# Mutating a nanobody against Kaumoebavirus thymidine kinase

The target is thymidine kinase from Kaumoebavirus: MAGKIISIVGPMYAGKSESLIRMVNRYTIAKKKCLVIAHSSDNRYSEGHNLCTHSGISIPALKLEKLQLDASPYDVVAIDEGQFFSDLIDFVDEWARKGKIILVSALSADYKMEPFPIVARLLARSEKIVPITAICSECQKSASFTKKINGDGALIDVGGIDKYKATCRKCHASVSNVST

The starting nanobody, with both chains numbered sequentially: QVQLVESGGGVVQPGRSLRLSCAASGSDSSFIEIGWYRQAPGKQRELVASIIVPVKKTNYADSVKGRFTISRDNSKNTMYLQMNSLKPEDTAVYYCYAIDPLTYSSLLGGPPNYWGQGTQVTVSS

This is the structural model for those sequences.
């Protein structure tokens, strides 16, 4: 029996992880066995009883760098931040073919409005694509894009959320420094 | 509805071996993680060994590496802890545990983990 791939995409701060969890909870109410996968951070956590959430909600999740796992016991596999898994496409193809429901949250584009190649490939094979938006941090209208904050600060591994904001198209194009 | 039952504890001399068993009932075997904790009198509960089920990776506390082996028999829905070269400092109540996927705990506010009742292991002459 064939499964399916459902992708939830949008900019940073759109609530993609919360939407992913909401979908998982719907399948859980329907008595489906769900596995939630989050991408491991560098050197901060290993495998184990990892709980991850982007909104402060704690749920059981398996933290991995690669999707090298046996999903046979589960009906639904939910993958947060799909753009970080280099083996995403092979995984979703295999397990959807094996009848599993695969839910993936992912950034639709980088801060330059360029696609993540692996996410573009994901969307091409998704039975359902759910685009979501944030609230523009500059004008408070609907925001579809991620904008990098030009602060010349070093990249921050954990808590790098201060380096990006969600914007509409107009605000994405605006320049904080116009001297050059 | 998932119940974990430990067995195999007892009193043993230093240097000897014991094998603990943990049988899961309730017919759901889709755990994310299974393993063993122990708690000595007056001490905090500590992880001894675990299996990360989907990736089949085992982990061990430094204090038991090379002496203890965790394993699982899927046909009997049972996991085991083989404890070799036992030392007096291994004396504790041993608890098996399991971490369920999101099927129950996240929706109902219940615990994300299941625990057995514990089995006493005493290593003394």
């Amino acid at each position: 029996m064939a499964g399916k791939i459902i992708s939830i995409v949008g900019p940073m701060y759109a609530g993609k992880s919360e939407s992913l969890i909401r979908m998982v909870n719907r399948y859980t109410i329907a008595k489906k066995k769900c596995l939630v996968i989050a991408h491991s951070s560098d050197n901060r956590y290993s495998e184990g009883h990892n709980l991850c959430t982007h909104s402060g909600i704690s749920i059981p999740a398996l933290k991995l760098e690669k999707l090298q796992l046996d999903a046979s016991p589960y009906d639904v596999v939910a993958i947060d931040e799909g753009q970080f898994f280099s083996d995403l496409i092979d995984f979703v193809d295999e397990w959807a073919r094996k009848g599993k429901i695969i839910l993936v949250s992912a950034l639709s584009a980088d801060y330059k409005m360029e696609p993540f190649p692996i996410v573009a490939r994901l969307l091409a094979r998704s039975e359902k694509i759910v685009p979501i938006t944030a609230i523009c941090s500059e004008c408070q209208k609907s925001a579809s894009f991620t904008k990098k904050i030009n602060g010349d600060g070093a990249l921050i591994d954990v808590g790098g959320i201060d380096k990006y904001k969600a914007t509409c198209r107009k605000c994405h194009a605006s320049v904080s420094n116009v001297s050059t | 509805q998932v119940q974990l039952v430990e067995s195999g504890g007892g009193v043993v001399q230093p240097g000897r071996s014991l094998r603990l068993s943990c049988a899961a009932s309730g017919s759901d075997s889709s755990f994310i993680e299974i393993g063993w904790y122990r708690q000595a009198p007056g001490k905090q509960r500590e992880l001894v060994a675990s299996i990360i089920v989907p990736v089949k990776k085992t982990n061990y506390a430094d204090s038991v590496k090379g002496r203890f082996t965790i394993s699982r028999d899927n046909s009997k829905n049972t996991m085991y802890l083989q404890m070799n070269s036992l030392k007096p400092e291994d004396t504790a109540v041993y608890y098996c545990y399991a971490i369920d996927p999101l099927t129950y705990s996240s929706l109902l506010g219940g615990p994300p983990n299941y625990w057995g009742q514990g089995t006493q292991v005493t290593v003394s002459s």

Every structure and binding verdict here comes from computation, not experiment.

## 1. What does Glu33→Tyr + Pro54→Val do?

The nanobody's Glu33, in CDR1, hydrogen-bonds to target His49. Its Pro54, in CDR2, rests against target Leu35, Leu62, Leu69 and Tyr74 and forms a backbone hydrogen bond with Asp70.

This mutant is predicted to bind far more weakly, with no reliable pose. Losing either the carboxylate or the ring that stiffens CDR2 could be responsible. The starting sequence remains the working design.

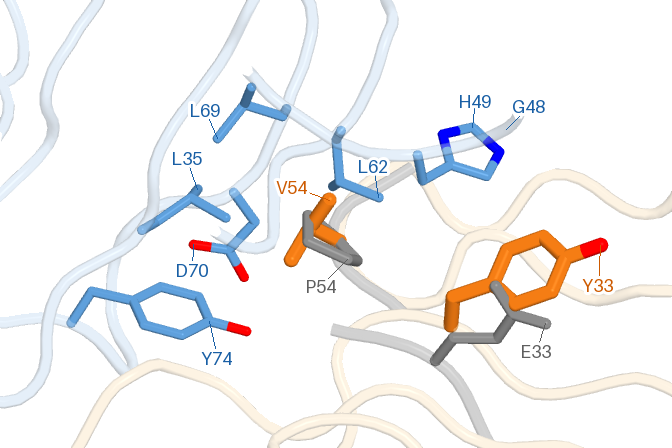
Pro54→Val and Glu33→Tyr near target Leu35, His49, Leu62 and Tyr74, with old side chains gray, new ones orange and target residues blue. Throughout, dashed lines are the polar contacts of just the one model drawn; the text follows the consensus of the predictions, so the two can differ.

## 2. How does Asp28→Glu + Ile32→Tyr fare?

In CDR1, Asp28 forms a salt bridge with target Lys33, while Ile32 lies against target Leu35 and Leu62.

The pair is expected to hurt badly and is dropped. No convincing complex emerges. Glutamate preserves the charge, so suspicion leans toward tyrosine's rigid ring, although neither mutation is tested alone.

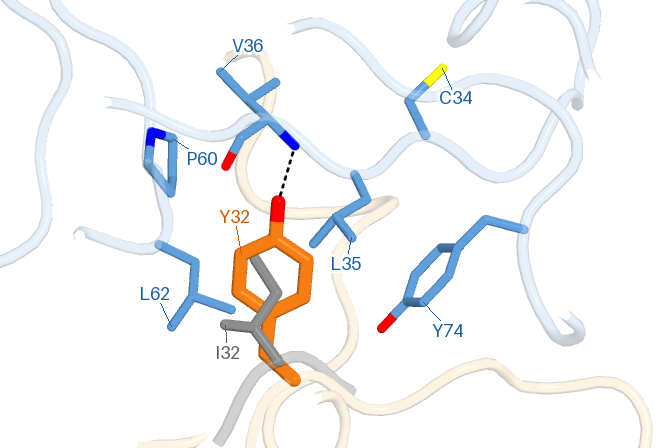
Ile32→Tyr beside target Leu35, Pro60, Leu62 and Tyr74.

## 3. What follows from Leu102→Val + Pro112→Asn?

Both sit in CDR3. Leu102 touches target Val24, Val36, Ile59 and Pro60, and Pro112 only grazes that same proline.

The mutant is a better predicted binder and becomes the working design. Val102 meets target Val24, Thr28 and Ile59 and makes a backbone hydrogen bond with Cys34. Asn112 settles against target Pro60, though Ile32 loses its packing on target Leu35. The shorter valine may let the loop approach the target's strand.

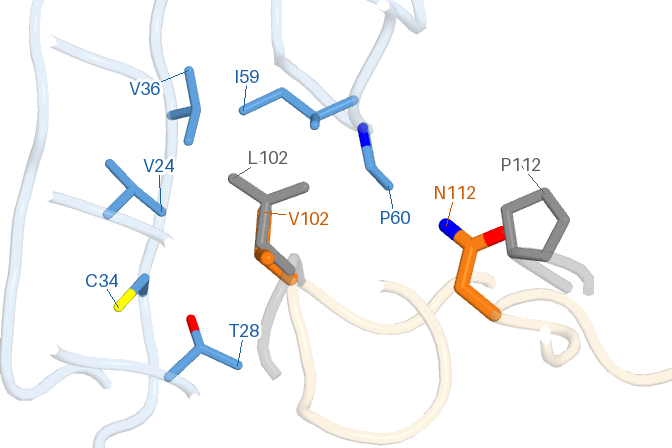
Leu102→Val and Pro112→Asn with target Val24, Thr28, Cys34, Ile59 and Pro60.

## 4. What about Ser29→Leu + Phe31→Tyr + Asp100→Pro?

CDR1's Ser29 brushes target Pro73, and Phe31 has a backbone hydrogen bond to target Tyr74. CDR3's Asp100 skims target Pro60.

These mutations are predicted to diminish binding and are discarded. Tyr31 keeps the bond, but Leu29 and Pro100 find no lasting partner. Ile32 gains packing on target Leu35 and Leu62, while Ser30 loses its backbone hydrogen bond to target Tyr74, perhaps because CDR1 shifts.

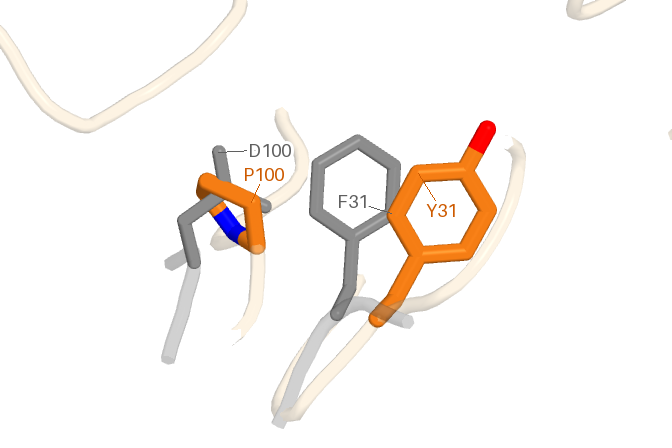
Phe31→Tyr and Asp100→Pro, with no target residue near enough to draw.

## 5. Where does Val55→Leu + Asp100→Ser lead?

Val55, in CDR2, leans on target Leu64 and Leu69. Asp100 lies at the edge of target Pro60.

The mutant is predicted to bind more weakly, so the working design stands. Both new residues keep the old partners. Nanobody Lys56 gains a salt bridge with target Asp70, while Ser30 loses its bond to target Tyr74. The contacts offer no clear explanation.

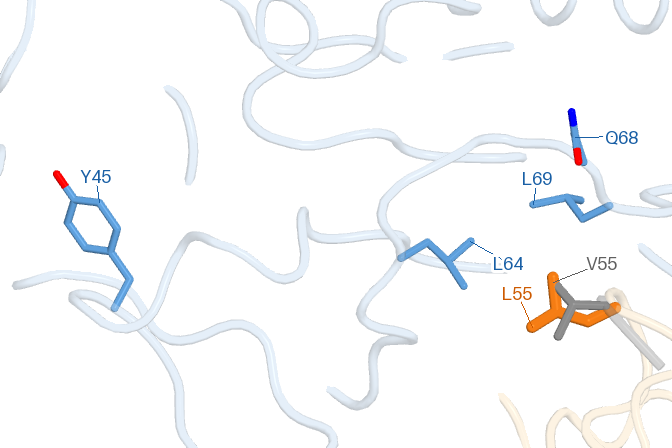
Val55→Leu next to target Leu64, Gln68 and Leu69.

## 6. What comes of Ile32→Phe + Leu107→Lys?

Ile32 currently rests on target Tyr74. Leu107, in CDR3, lies against Asn25 and Thr28 on a target helix.

This combination is predicted to impair binding severely, leaving no trustworthy pose, and is set aside. The ring may fit poorly at 32, or lysine may bring a charge where leucine supplied nonpolar packing.

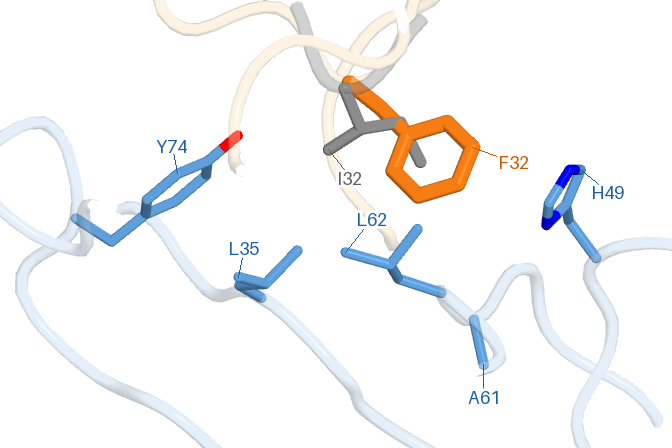
Ile32→Phe among target Leu35, His49, Leu62 and Tyr74.

## 7. What does Pro54→Tyr do alone?

Pro54 sits among target Leu35, Leu62, Leu69 and Tyr74, its backbone bonded to Asp70.

The mutant is a far poorer predicted binder and is not kept. It has no dependable pose, and here a single mutation is responsible. Proline's compact ring probably both fits this hydrophobic patch and holds the backbone in position for its hydrogen bond.

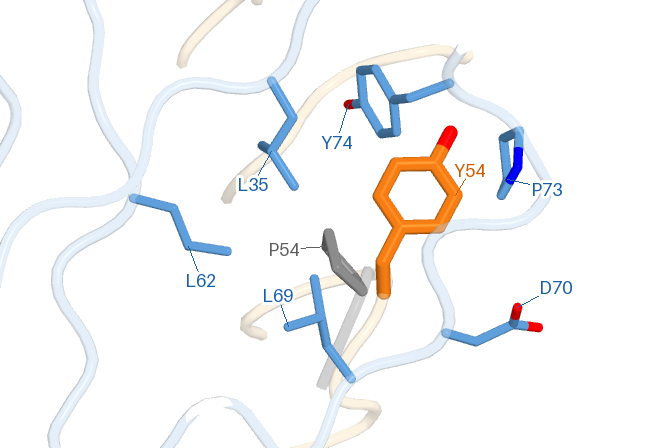
Pro54→Tyr facing target Leu35, Leu62, Leu69, Asp70 and Tyr74.

## 8. How does Ser30→Ile + Phe31→Asp + Ile52→Val turn out?

Ser30 and Phe31 each make a backbone hydrogen bond to target Tyr74. Ile52, in CDR2, touches target Leu62.

The set is expected to hurt and is dropped. Ile30 packs against target Pro73 and Tyr74, Asp31 hardly reaches that tyrosine, and Val52 retains target Leu62. Val102 also loses target Val24 and its bond to Cys34. The new packing apparently cannot repay the lost hydrogen bonds.

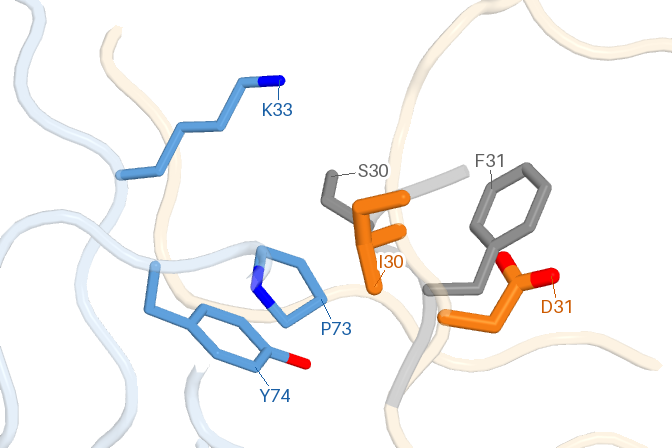
Ser30→Ile and Phe31→Asp near target Lys33, Pro73 and Tyr74.

## 9. What happens with Ser30→Thr + Pro101→Glu + Asn112→Ser?

Ser30 bonds to target Tyr74, and CDR3's Pro101 lies against the same residue. Asn112 contacts target Pro60.

The mutant is predicted to bind much more weakly and is discarded. No credible pose is found. A carboxylate pressed against an aromatic ring is a plausible culprit, but the other mutations may contribute.

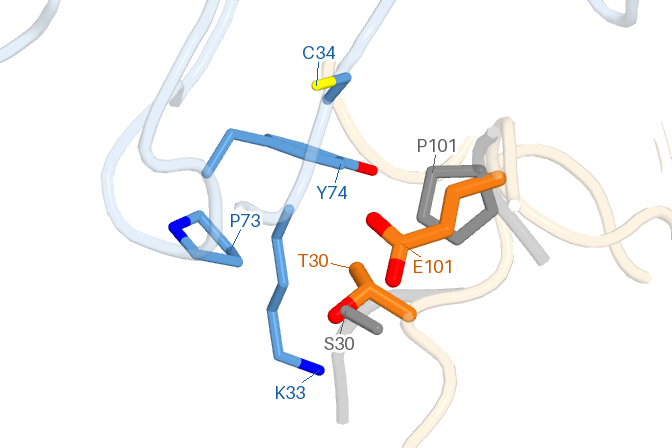
Ser30→Thr and Pro101→Glu with target Lys33, Cys34, Pro73 and Tyr74.

## 10. What is the effect of Pro101→Ile?

In the working design, Pro101 packs only against target Tyr74.

This mutation is predicted to improve binding and is carried forward. Ile101 keeps target Tyr74 and extends to Lys33, Cys34 and Leu35, suggesting room here for more nonpolar bulk. Lys56 gains a salt bridge with target Asp70. These gains apparently outweigh losing Ser30's bond to target Tyr74 and Val102's contacts with target Val24 and Cys34.

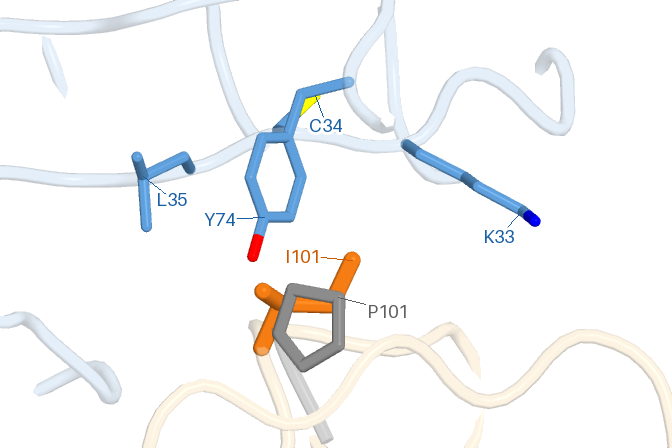
Pro101→Ile beside target Lys33, Cys34, Leu35 and Tyr74.

## 11. What about Pro54→Arg + Leu107→Lys + Asn112→Lys?

Pro54 occupies the patch around target Leu62 and Leu69, Leu107 meets target Asn25 and Thr28, and Asn112 touches target Pro60.

Together they are predicted to diminish binding sharply, and none is kept. The complex cannot be placed reliably. Each puts a long, positive side chain where an uncharged one packed, and burying such charges is probably costly.

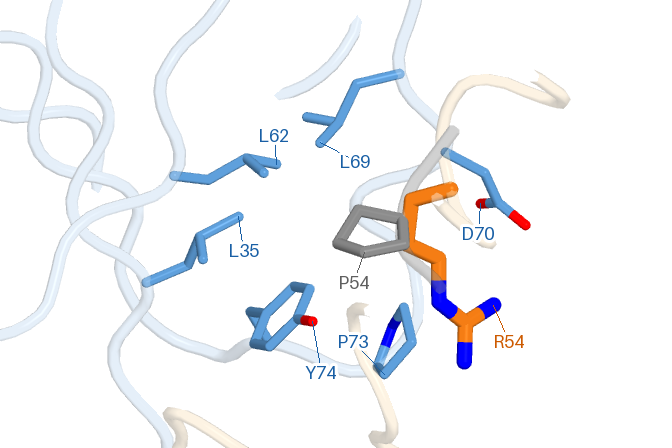
Pro54→Arg near target Leu35, Leu62, Leu69, Asp70 and Tyr74.

## 12. How does Ile32→Val + Leu107→Gln fare?

Ile32 now only brushes target Leu35, His49, Ala61, Leu62 and Tyr74. Leu107 still lies on target Asn25 and Thr28.

The mutant is a much poorer predicted binder, without a convincing pose, and is dropped. Valine may be too short for an already loose fit, or glutamine too polar to replace leucine.

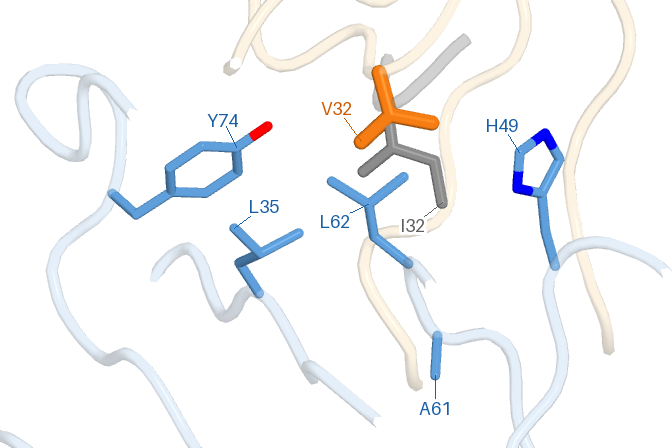
Ile32→Val among target Leu35, His49, Ala61, Leu62 and Tyr74.

## 13. What does Pro54→Phe + Tyr104→Gly bring?

Pro54 holds its hydrophobic contacts and its bond to target Asp70. Tyr104, in CDR3, rests on target Ile29.

The pair is expected to hurt greatly and is set aside. No reliable pose remains. Phenylalanine probably shares tyrosine's difficulty at 54, while glycine removes the side chain that touched the target's helix.

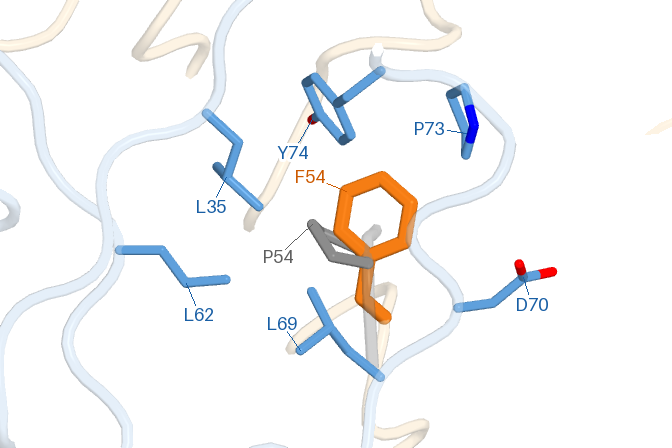
Pro54→Phe facing target Leu35, Leu62, Leu69 and Tyr74.

## 14. What follows from Ile101→Pro + Ser106→Trp?

Ile101 contacts target Lys33, Cys34, Leu35 and Tyr74. Ser106, in CDR3, has no steady partner at this stage.

The mutant is predicted to bind more tightly and becomes the working design. Pro101 returns to target Tyr74 alone, while Trp106 covers target Ser58, Ile59 and Pro60. Ser30 regains its hydrogen bond, Asp28 and Val102 add packing on target Lys33 and Cys34 respectively, and Lys56 loses its salt bridge.

Only Trp106 separates this sequence from mutant 3, which it also surpasses in prediction. The broad indole probably helps by burying underused target surface.

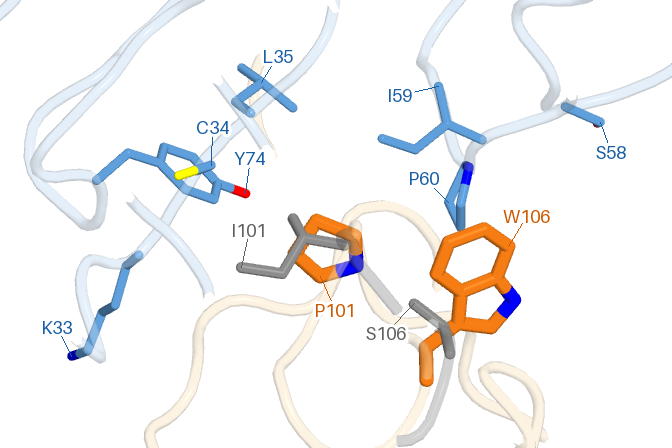
Ile101→Pro and Ser106→Trp with target Leu35, Ser58, Ile59, Pro60 and Tyr74.

## 15. Where does Asp28→Ile + Ile32→Tyr + Pro54→Arg lead?

Asp28 packs and pairs with target Lys33, and Ile32 grazes target Leu35, Ala61 and Tyr74. Pro54 touches target Leu62 and Leu69 and bonds to Asp70.

The trio is predicted to impair binding heavily and is discarded. There is no trustworthy pose. Isoleucine cannot form the salt bridge, and the other mutations already appeared in poor predicted binders, so the cause may be shared.

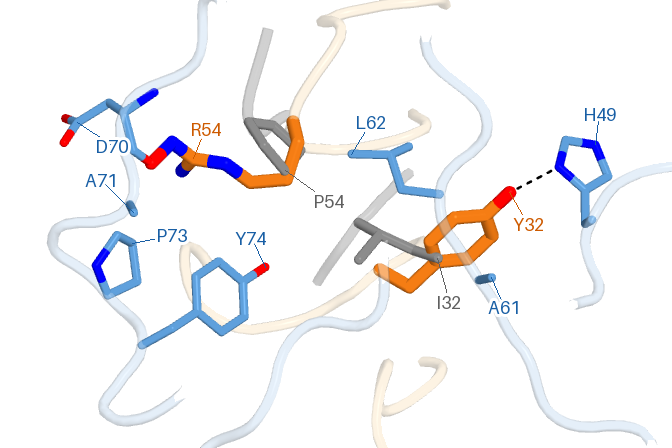
Pro54→Arg and Ile32→Tyr near target His49, Leu62, Asp70 and Tyr74.

## 16. What comes of Ser105→Gly + Leu108→Asp?

Neither of these CDR3 residues contacts the target consistently.

The mutant is predicted to bind more weakly and is not kept. The replacements find no steady partners either. Phe31 and Val102 regain backbone hydrogen bonds and Ile32 packs on target Tyr74, while Asp28 loses packing on target Lys33. These contacts do not explain the result, though the loop around Trp106 may be less stable.

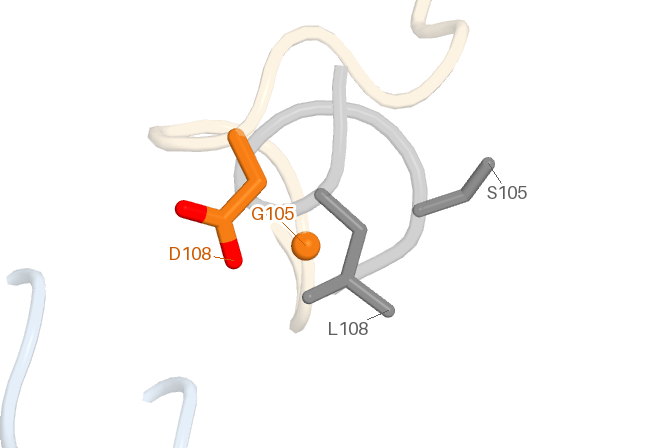
Ser105→Gly and Leu108→Asp, with no target residue close enough to show.

## 17. What does Ile32→Met + Asp100→Glu + Tyr104→Arg do?

Ile32 skims target Leu35, Ala61 and Tyr74, and Asp100 skims target Pro60. Tyr104 lies against target Ile29 and Lys31.

The combination is predicted to boost binding and is kept. Met32 packs against target Leu35, Pro60, Ala61 and Leu62, while Glu100 remains peripheral. Arg104 lies along target Thr28 and Ile29, although close to the like charge of Lys31. Asp28 and Val102 lose packing on target Lys33 and Cys34 respectively.

Long, flexible methionine may fill a space that branched or aromatic side chains fit poorly, but its contribution is not isolated.

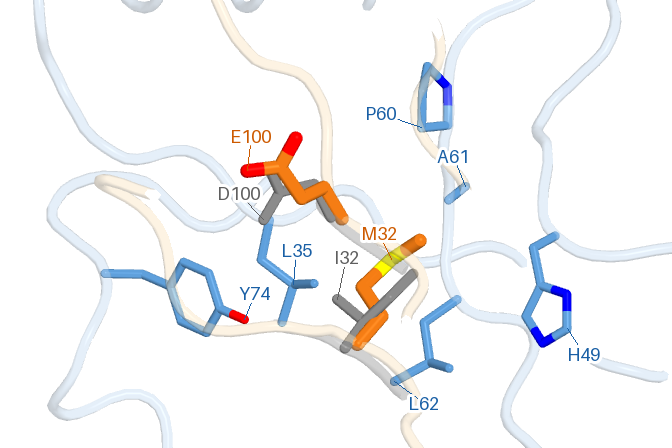
Ile32→Met and Asp100→Glu with target Leu35, Pro60, Ala61 and Leu62.

## What this target wants from a binder

Mutant 17 is the best design overall, with a confidently modelled interface and far tighter predicted binding than the start. It carries Ile32→Met + Asp100→Glu + Leu102→Val + Tyr104→Arg + Ser106→Trp + Pro112→Asn.

Its sequence is: QVQLVESGGGVVQPGRSLRLSCAASGSDSSFMEIGWYRQAPGKQRELVASIIVPVKKTNYADSVKGRFTISRDNSKNTMYLQMNSLKPEDTAVYYCYAIEPVTRSWLLGGPNNYWGQGTQVTVSS

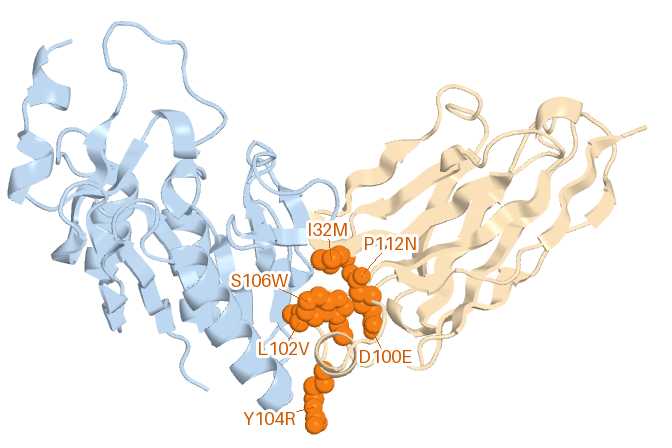
The final complex, with the target pale blue, the nanobody pale orange and side chains that differ from the start as orange spheres.

The predictions favor nonpolar coverage of the target's strands and neighboring loops. The nanobody's Pro54, flanked by Ile52 and Val55, meets target Leu62, Leu64 and Leu69. Flexible Met32 reaches target Leu35 and Leu62, while compact Val102 and broad Trp106 cover target Ile59 and Pro60. Position 101 accepts proline or isoleucine against target Tyr74, and Leu107 and Arg104 lie along the helix around target Thr28.

Hydrogen bonds complete the modelled fit, linking nanobody Glu33 to target His49, Ser30 to target Tyr74, Asp28 to target Lys33 and Pro54 to target Asp70.

The predictions argue most consistently against replacing Pro54. They also discourage aromatics or valine at 32, glutamate at 101, and lysine or glutamine at 107, although those mutations were only seen alongside others.